Antibody Fv substitutions against a phosphopantetheine-binding protein

A helical methionine stood out on the target, a phosphopantetheine-binding protein from Actinomycetes, where loops from both chains of the starting antibody Fv gathered around it. Beside it lay a hydrophobic patch with charged edges. All structures and binding outcomes here were computational predictions, and none was measured.

Target sequence: MTEWPAEFDKLLRTYLPLLSDGSPLTASTSLPDLGLDSMSTVGLLLDVEELYGVRIPDDQLRAETFASAAALWSVVANLRTD

Starting Fv: VH: EVQLVESGPGLVKPSETLSLTCTVSRFRNSGLLLTWIRQPPGKGLEWIGGIDFLGDTDYSSWAKSRVTISVDTSKNQFSLKLSSVTAADTAVYYCARYRVLGHRVISAADLWGQGTLVTVSS VL: DIQMTQSPSSLSASVGDRVTITCQSIKSISSKYLGWYQQKPGKAPKLLIYEASTLASGVPSRFSGSGSGTDFTLTISSLQPEDFATYYCAGGPSYGIPATFGQGTKVEIK

The predicted pose of the binder on its target:
């Protein structure tokens, strides 16, 4: 069982051009190393907020938040419990 | 409704640091990806560098050694510092944004500030 | 930095003429990152075309863009007096922040 929903995994993969099809996305793998750049980071932010109906607080818009799938999902999951 | 406003001193002495600020009225729509461009009098547009909302920067090859671009999201401000200026750095300096349309970033600078002239003179 | 070269550097044309400006890069550029800008004297640049061929809001339909790869074209189908300006293409790599400008094309009315 992954740490995040399949819907989130599918969304992430659309922003990770260097991740091979069928390869697992691990919790700590660097998203920048998988091809997440400034343009795609902006797109990912907006798509995640739309998909889950959340708004990530400005103080959590940090490089750490976008460093890994686990980091980003942790922020989103906490916002959804409210 | 969305505005970009450059500000800073219009005159800078040679060898000093040029310091400019770009204030963005609606950060989430205009501050996610911002670029600085300059134009020497009578010459073309010259890209300096850009910065995203995470503070990650990219610079033109000439700018890497002398330019620092930064963001202060709490103030809706982007800053440009250009060190060791000479007369060749005299230009109109613009900040510009990449537009969000729906959930996409349009990869073009669609909103520009009015520009601010910086003159390097002793 | 990807070098962008515009041609011609300047041109003179009459009202009603069809004007074509080209932009060429050494390396292939994604059409997604290619834009065209108009600048009139004393004014900030204005976006005309984004994603190589999409007309920006409020831009007259006489402007159009085409091309892909290393070669891109801006066309003004029927030049008007208000089209006297300098035109720039801009693009960049498919990663990072794209913003390398061509040297500009000055369009003068005869």
């Amino acid at each position: 069982m992954t740490e995040w929903p399949a819907e989130f995994d599918k969304l992430l993969r659309t922003y990770l051009p260097l991740l091979s099809d069928g390869s697992p996305l691990t919790a700590s793998t660097s998203l920048p190393d998988l091809g997440l750049d400034s343009m795609s980071t902006v797109g990912l932010l907006l798509d995640v907020e739309e998909l889950y109906g959340v708004r990530i607080p400005d103080d959590q818009l940090r490089a750490e938040t976008f460093a890994s799938a686990a980091a980003l999902w942790s922020v989103v999951a906490n916002l959804r419990t409210d | 409704e969305v505005q970009l406003v450059e500000s800073g001193p219009g005159l800078v002495k040679p060898s000093e640091t040029l310091s400019l600020t770009c204030t963005v009225s609606r950060f989430r729509n205009s501050g996610l990806l911002l670029t600085w461009i300059r134009q020497p009098p009578g010459k073309g547009l010259e890209w300096i560098g850009g910065i995203d909302f995470l503070g990650d920067t990219d610079y033109s090859s000439w700018a890497k050694s002398r330019v620092t671009i930064s963001v202060d999201t709490s103030k809706n401000q982007f800053s440009l510092k250009l060190s060791s200026v000479t007369a060749a750095d005299t230009a109109v300096y613009y900040c510009a944004r990449y537009r969000v349309l729906g959930h996409r970033v349009i990869s073009a600078a669609d909103l520009w500030g009015q520009g601010t002239l910086v003159t390097v003179s002793s | 930095d990807i070098q962008m070269t515009q041609s011609p550097s300047s041109l003179s044309a009459s009202v009603g003429d069809r004007v074509t400006i080209t932009c060429q890069s050494i390396k292939s550029i994604s059409s997604k990152y290619l834009g065209w800008y108009q600048q009139k004297p004393g004014k900030a640049p204005k976006l005309l075309i984004y994603e190589a061929s999409t007309l920006a809001s409020g831009v007259p339909s006489r402007f159009s863009g085409s091309g892909s790869g290393t070669d891109f074209t801006l066309t003004i189908s029927s030049l008007q007096p208000e089209d006297f300006a300098t035109y720039y293409c801009a693009g960049g790599p498919s990663y990072g922040i794209p913003a390398t400008f061509g040297q500009g094309t000055k369009v003068e009315i005869k």

Numbering ran sequentially along each chain, making that methionine target M39. Each mutant was compared with the parent sequence, the best design up to that point.

1. Heavy-chain F53Y added a hydroxyl to a ring nestled among target T41, V42, L45, L61 and F66. The mutant ranked far lower and could not be placed reliably on the target. Burying a polar group in this mostly nonpolar pocket was probably costly.

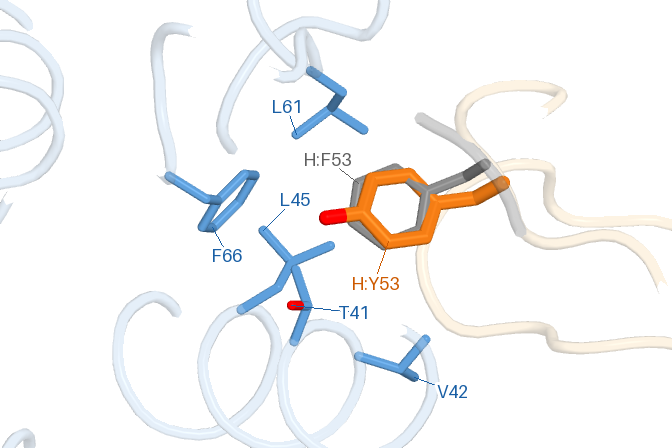
Heavy-chain F53Y, with the old side chain gray, the new one orange, and target T41, V42, L45, L61 and F66 blue. These views use one predicted model apiece and draw its polar contacts as dashes; only those that persist from model to model count as bonds in the text.

2. Heavy-chain R28Q was paired with light-chain Y33G. The arginine had formed salt bridges with target E49 and D58, hydrogen-bonded to the I56 backbone and rested against the like-charged R55, while the tyrosine grazed target M39. Predicted binding was much weaker, with no dependable pose. Losing the salt bridges was a plausible cause, although neither substitution was tested alone.

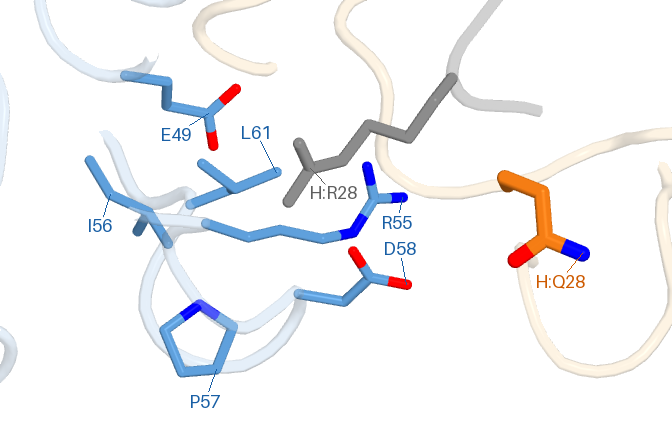
Heavy-chain R28Q near target E49, R55, I56 and D58.

3. Heavy-chain L54E and Y98W replaced a leucine lying against target L61, R62, A63 and F66 and a tyrosine touching target M39. The pair ranked far below the parent sequence, and its binding geometry was uncertain. An acid on a partly nonpolar surface, a larger ring beside the methionine, or both may have been responsible.

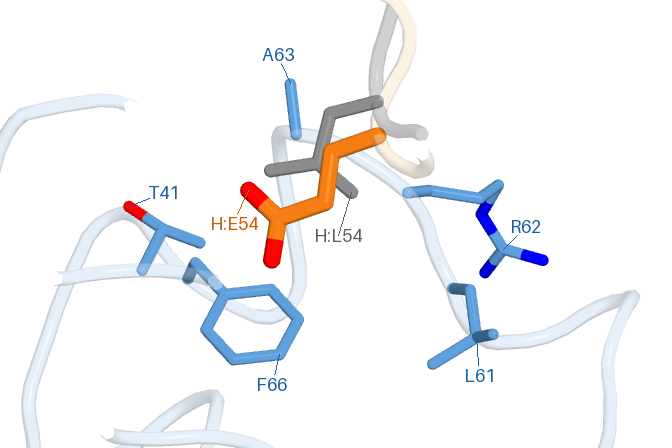
Heavy-chain L54E near target L61, R62, A63 and F66.

4. Heavy-chain L33R, at a leucine contacting target M39, was combined with heavy-chain F53Y in the hydrophobic pocket. Predicted binding weakened sharply, and no credible complex emerged. The tyrosine had caused a large drop by itself, so the arginine's effect could not be judged.

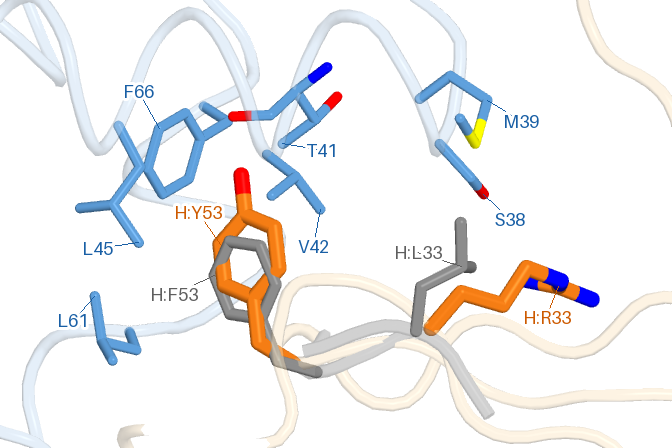
Heavy-chain L33R and F53Y with target M39, V42, L45, L61 and F66.

5. Heavy-chain L54K came with light-chain I97M. The leucine had contacted target L61, R62, A63 and F66, and the isoleucine had just reached target S38. This mutant ranked higher and became the parent sequence. The lysine lay against target T41, R62, A63 and F66, while the new methionine still only brushed S38. Elsewhere, light-chain G96 lost its backbone hydrogen bond to target D37, and light-chain P98 lost its packing against target M39. Lysine may have suited the pocket's rim by packing its hydrocarbon stem while leaving its charge in water, but the contacts did not clearly explain the gain.

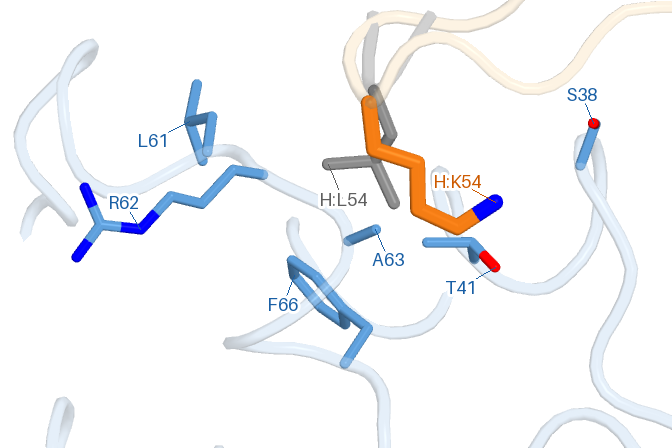
Heavy-chain L54K near target T41, L61, R62, A63 and F66.

6. Heavy-chain F53V and K54H changed the ring in the pocket and the adjacent lysine, which touched target T41, R62, A63 and F66. The result ranked much lower, without a trustworthy pose. Valine was probably too small to fill the pocket, though the histidine may also have contributed.

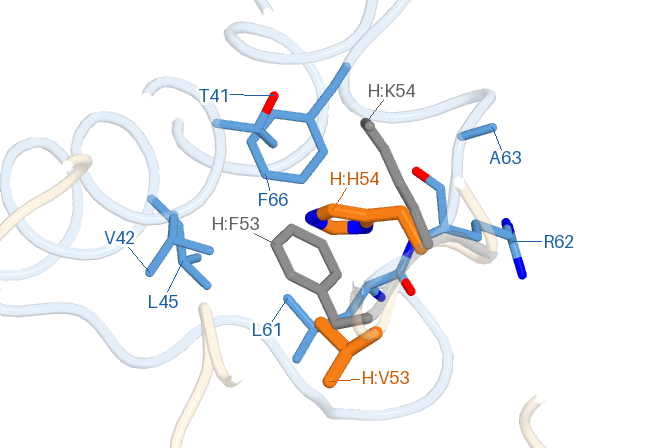
Heavy-chain F53V and K54H with target V42, L45, L61, R62 and F66.

7. Heavy-chain D52L replaced an aspartate that sat against target S38 and hydrogen-bonded to it. Predicted binding was far weaker, and the new contacts could not be assigned. Leucine, similarly branched but nonpolar, could not accept that hydrogen bond, which likely explained the loss.

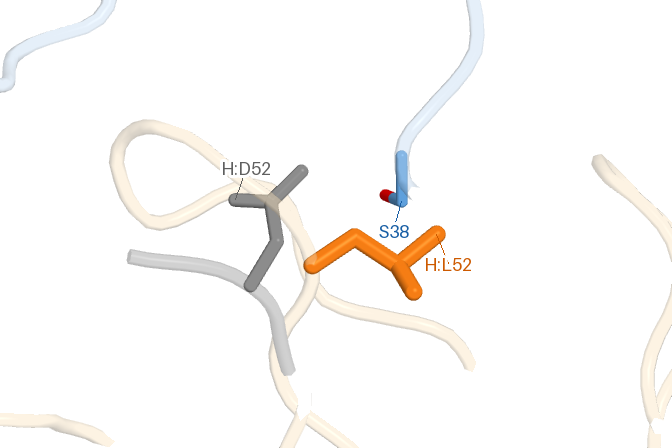
Heavy-chain D52L beside target S38.

8. Heavy-chain R28Y exchanged an arginine that, in this parent sequence, formed a salt bridge with target E49, bonded to the I56 backbone and leaned on R55 and L61. The mutant ranked far lower and had no well-defined pose. This single substitution suggested that the site needed arginine's charge and flexible reach, despite the positive target R55 nearby.

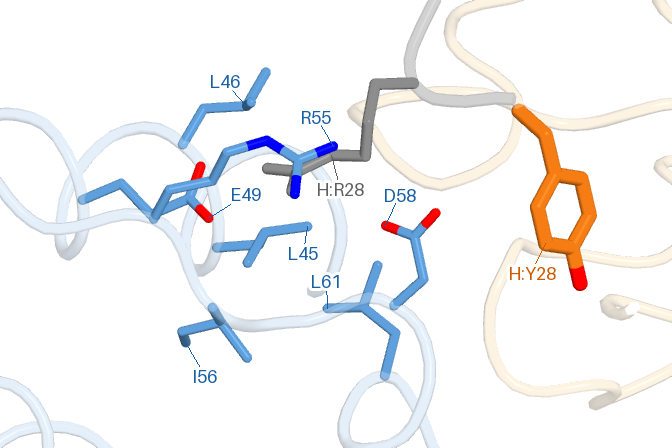
Heavy-chain R28Y near target E49, R55, I56 and L61.

9. Heavy-chain S107L and light-chain Y33W enlarged side chains around target M39, which the serine contacted and the tyrosine only skimmed. Much weaker predicted binding followed, and the Fv's placement was unreliable. Either replacement may have crowded the methionine.

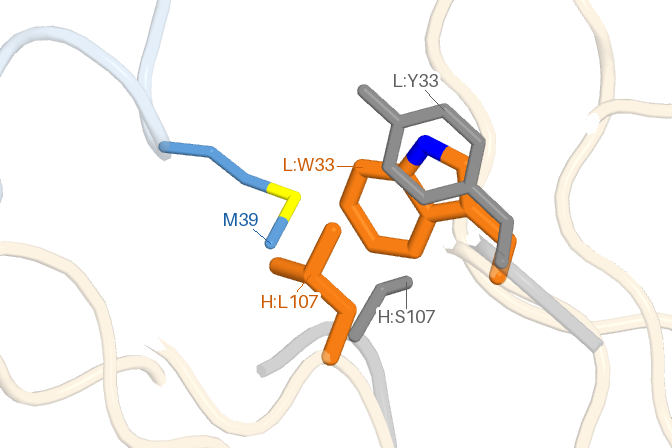
Heavy-chain S107L and light-chain Y33W around target M39.

10. Heavy-chain F27Y and V100N altered marginal contacts, the phenylalanine's with target L61 and the valine's with target V42 and L46. Together they ranked far lower and yielded no convincing complex. Both put polar groups near hydrophobic target residues, a possible cost, although such faint contacts hardly explained so large a drop.

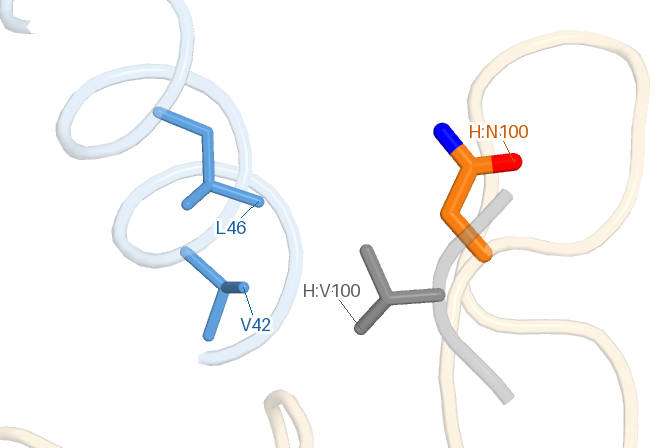
Heavy-chain V100N near target V42 and L46.

11. Heavy-chain S107I and light-chain Y95F replaced the serine against target M39 and a tyrosine against target D37. Predicted binding was much weaker, leaving the pose unresolved. Bulk beside the methionine was again a suspect, but so was removing a hydroxyl near the aspartate.

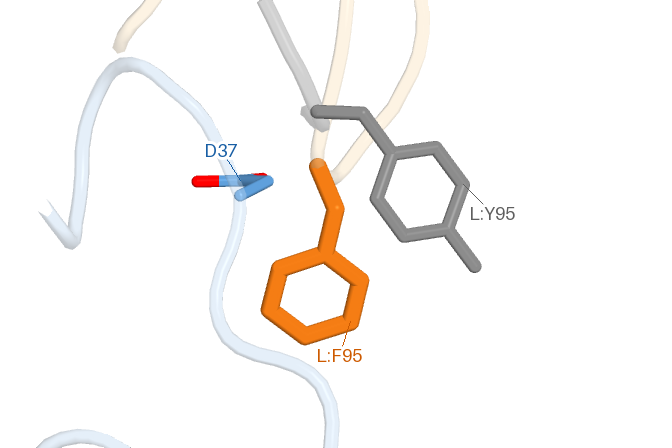
Light-chain Y95F beside target D37.

12. Heavy-chain K54T and V100L changed the lysine lying on target T41, R62, A63 and F66 and the valine that scarcely reached target V42 and L46. Predicted binding was stronger, and both substitutions entered the parent sequence. The threonine kept contact with target R62 and A63, and the leucine now packed against target L46. Its longer hydrophobic reach was a plausible source of the gain, though its share could not be separated from the threonine's.

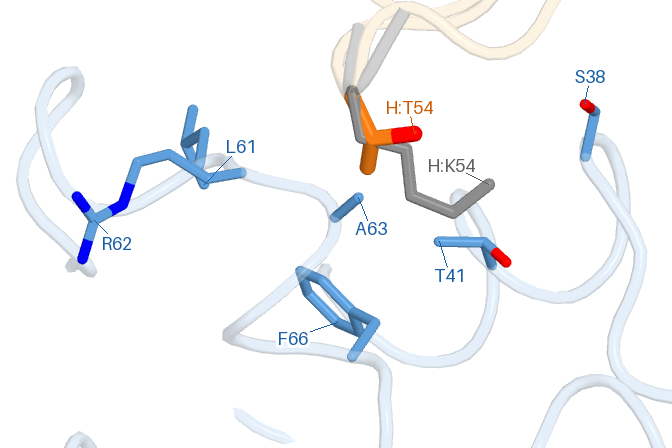
Heavy-chain K54T near target T41, R62, A63 and F66.

13. Heavy-chain L32Y and H103R were made together. The leucine had covered target V42 and L46, while the histidine lay along target L46, D47 and E50 and hydrogen-bonded to the acids. This mutant ranked far lower, with no reliable structure to inspect. Arginine offered a complementary charge, but either larger side chain may have been too bulky to fit.

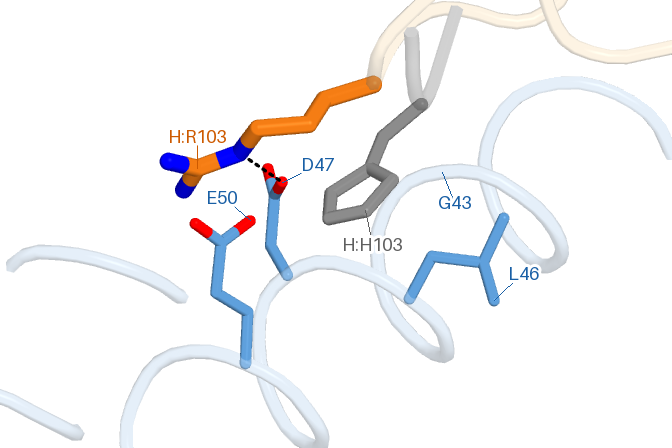
Heavy-chain H103R near target G43, L46, D47 and E50.

14. Heavy-chain L32I and F53I replaced the leucine on target V42 and L46 and the ring among target T41, V42, L45, L61 and F66. Predicted binding became far weaker, and the pose was indeterminate. Both positions stayed hydrophobic, which suggested that shape mattered at one or both.

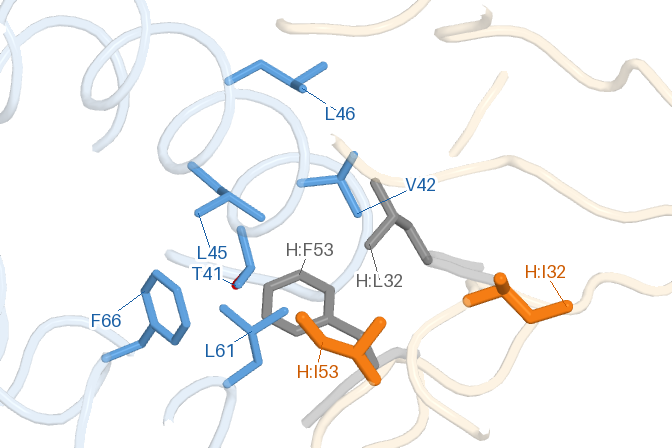
Heavy-chain L32I and F53I with target V42, L45, L46, L61 and F66.

15. Heavy-chain H103N changed the histidine that touched target L46 and both packed against and hydrogen-bonded to D47 and E50. The mutant ranked higher and was kept. Asparagine preserved the hydrogen bonds and the contact with target L46 but no longer pressed against the acids. A smaller neutral donor probably fitted this edge more easily.

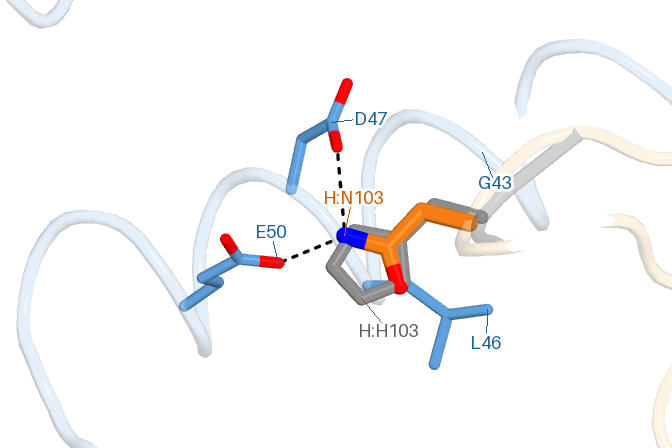
Heavy-chain H103N near target G43, L46, D47 and E50.

Mutant 15 was the best design overall, carrying heavy-chain L54T, V100L and H103N and light-chain I97M. It ranked far higher than the starting Fv, and its interface was predicted with moderate confidence.

Final Fv: VH: EVQLVESGPGLVKPSETLSLTCTVSRFRNSGLLLTWIRQPPGKGLEWIGGIDFTGDTDYSSWAKSRVTISVDTSKNQFSLKLSSVTAADTAVYYCARYRLLGNRVISAADLWGQGTLVTVSS VL: DIQMTQSPSSLSASVGDRVTITCQSIKSISSKYLGWYQQKPGKAPKLLIYEASTLASGVPSRFSGSGSGTDFTLTISSLQPEDFATYYCAGGPSYGMPATFGQGTKVEIK

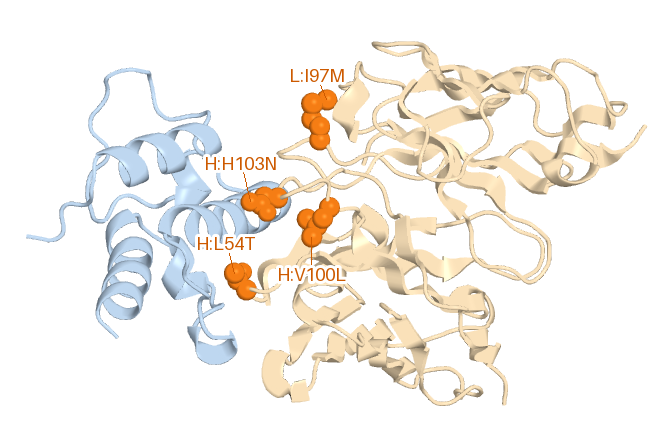
The final complex, with the target pale blue, the binder pale orange, and side chains that differ from the start as orange spheres.

The predictions favored a closely fitted hydrophobic center supplied by the heavy chain. Heavy-chain F53 filled the pocket formed by target T41, V42, L45, L61 and F66, and every mutant that replaced it ranked far lower. Heavy-chain L32 and L100 covered target L46, while heavy-chain L33, V105 and the small S107 surrounded target M39.

Around that center, the predictions favored specific polar partners: heavy-chain R28 for target E49 and the I56 backbone, heavy-chain D52 for target S38, and a compact donor, heavy-chain N103, for target D47 and E50. Heavy-chain position 54 appeared more permissive, with lysine and threonine each present in an improved mutant.

The clearest things to avoid were a hydroxyl on heavy-chain F53, a nonpolar replacement for heavy-chain D52 and loss of heavy-chain R28. Extra bulk around target M39 also looked unfavorable, although that evidence came only from paired substitutions.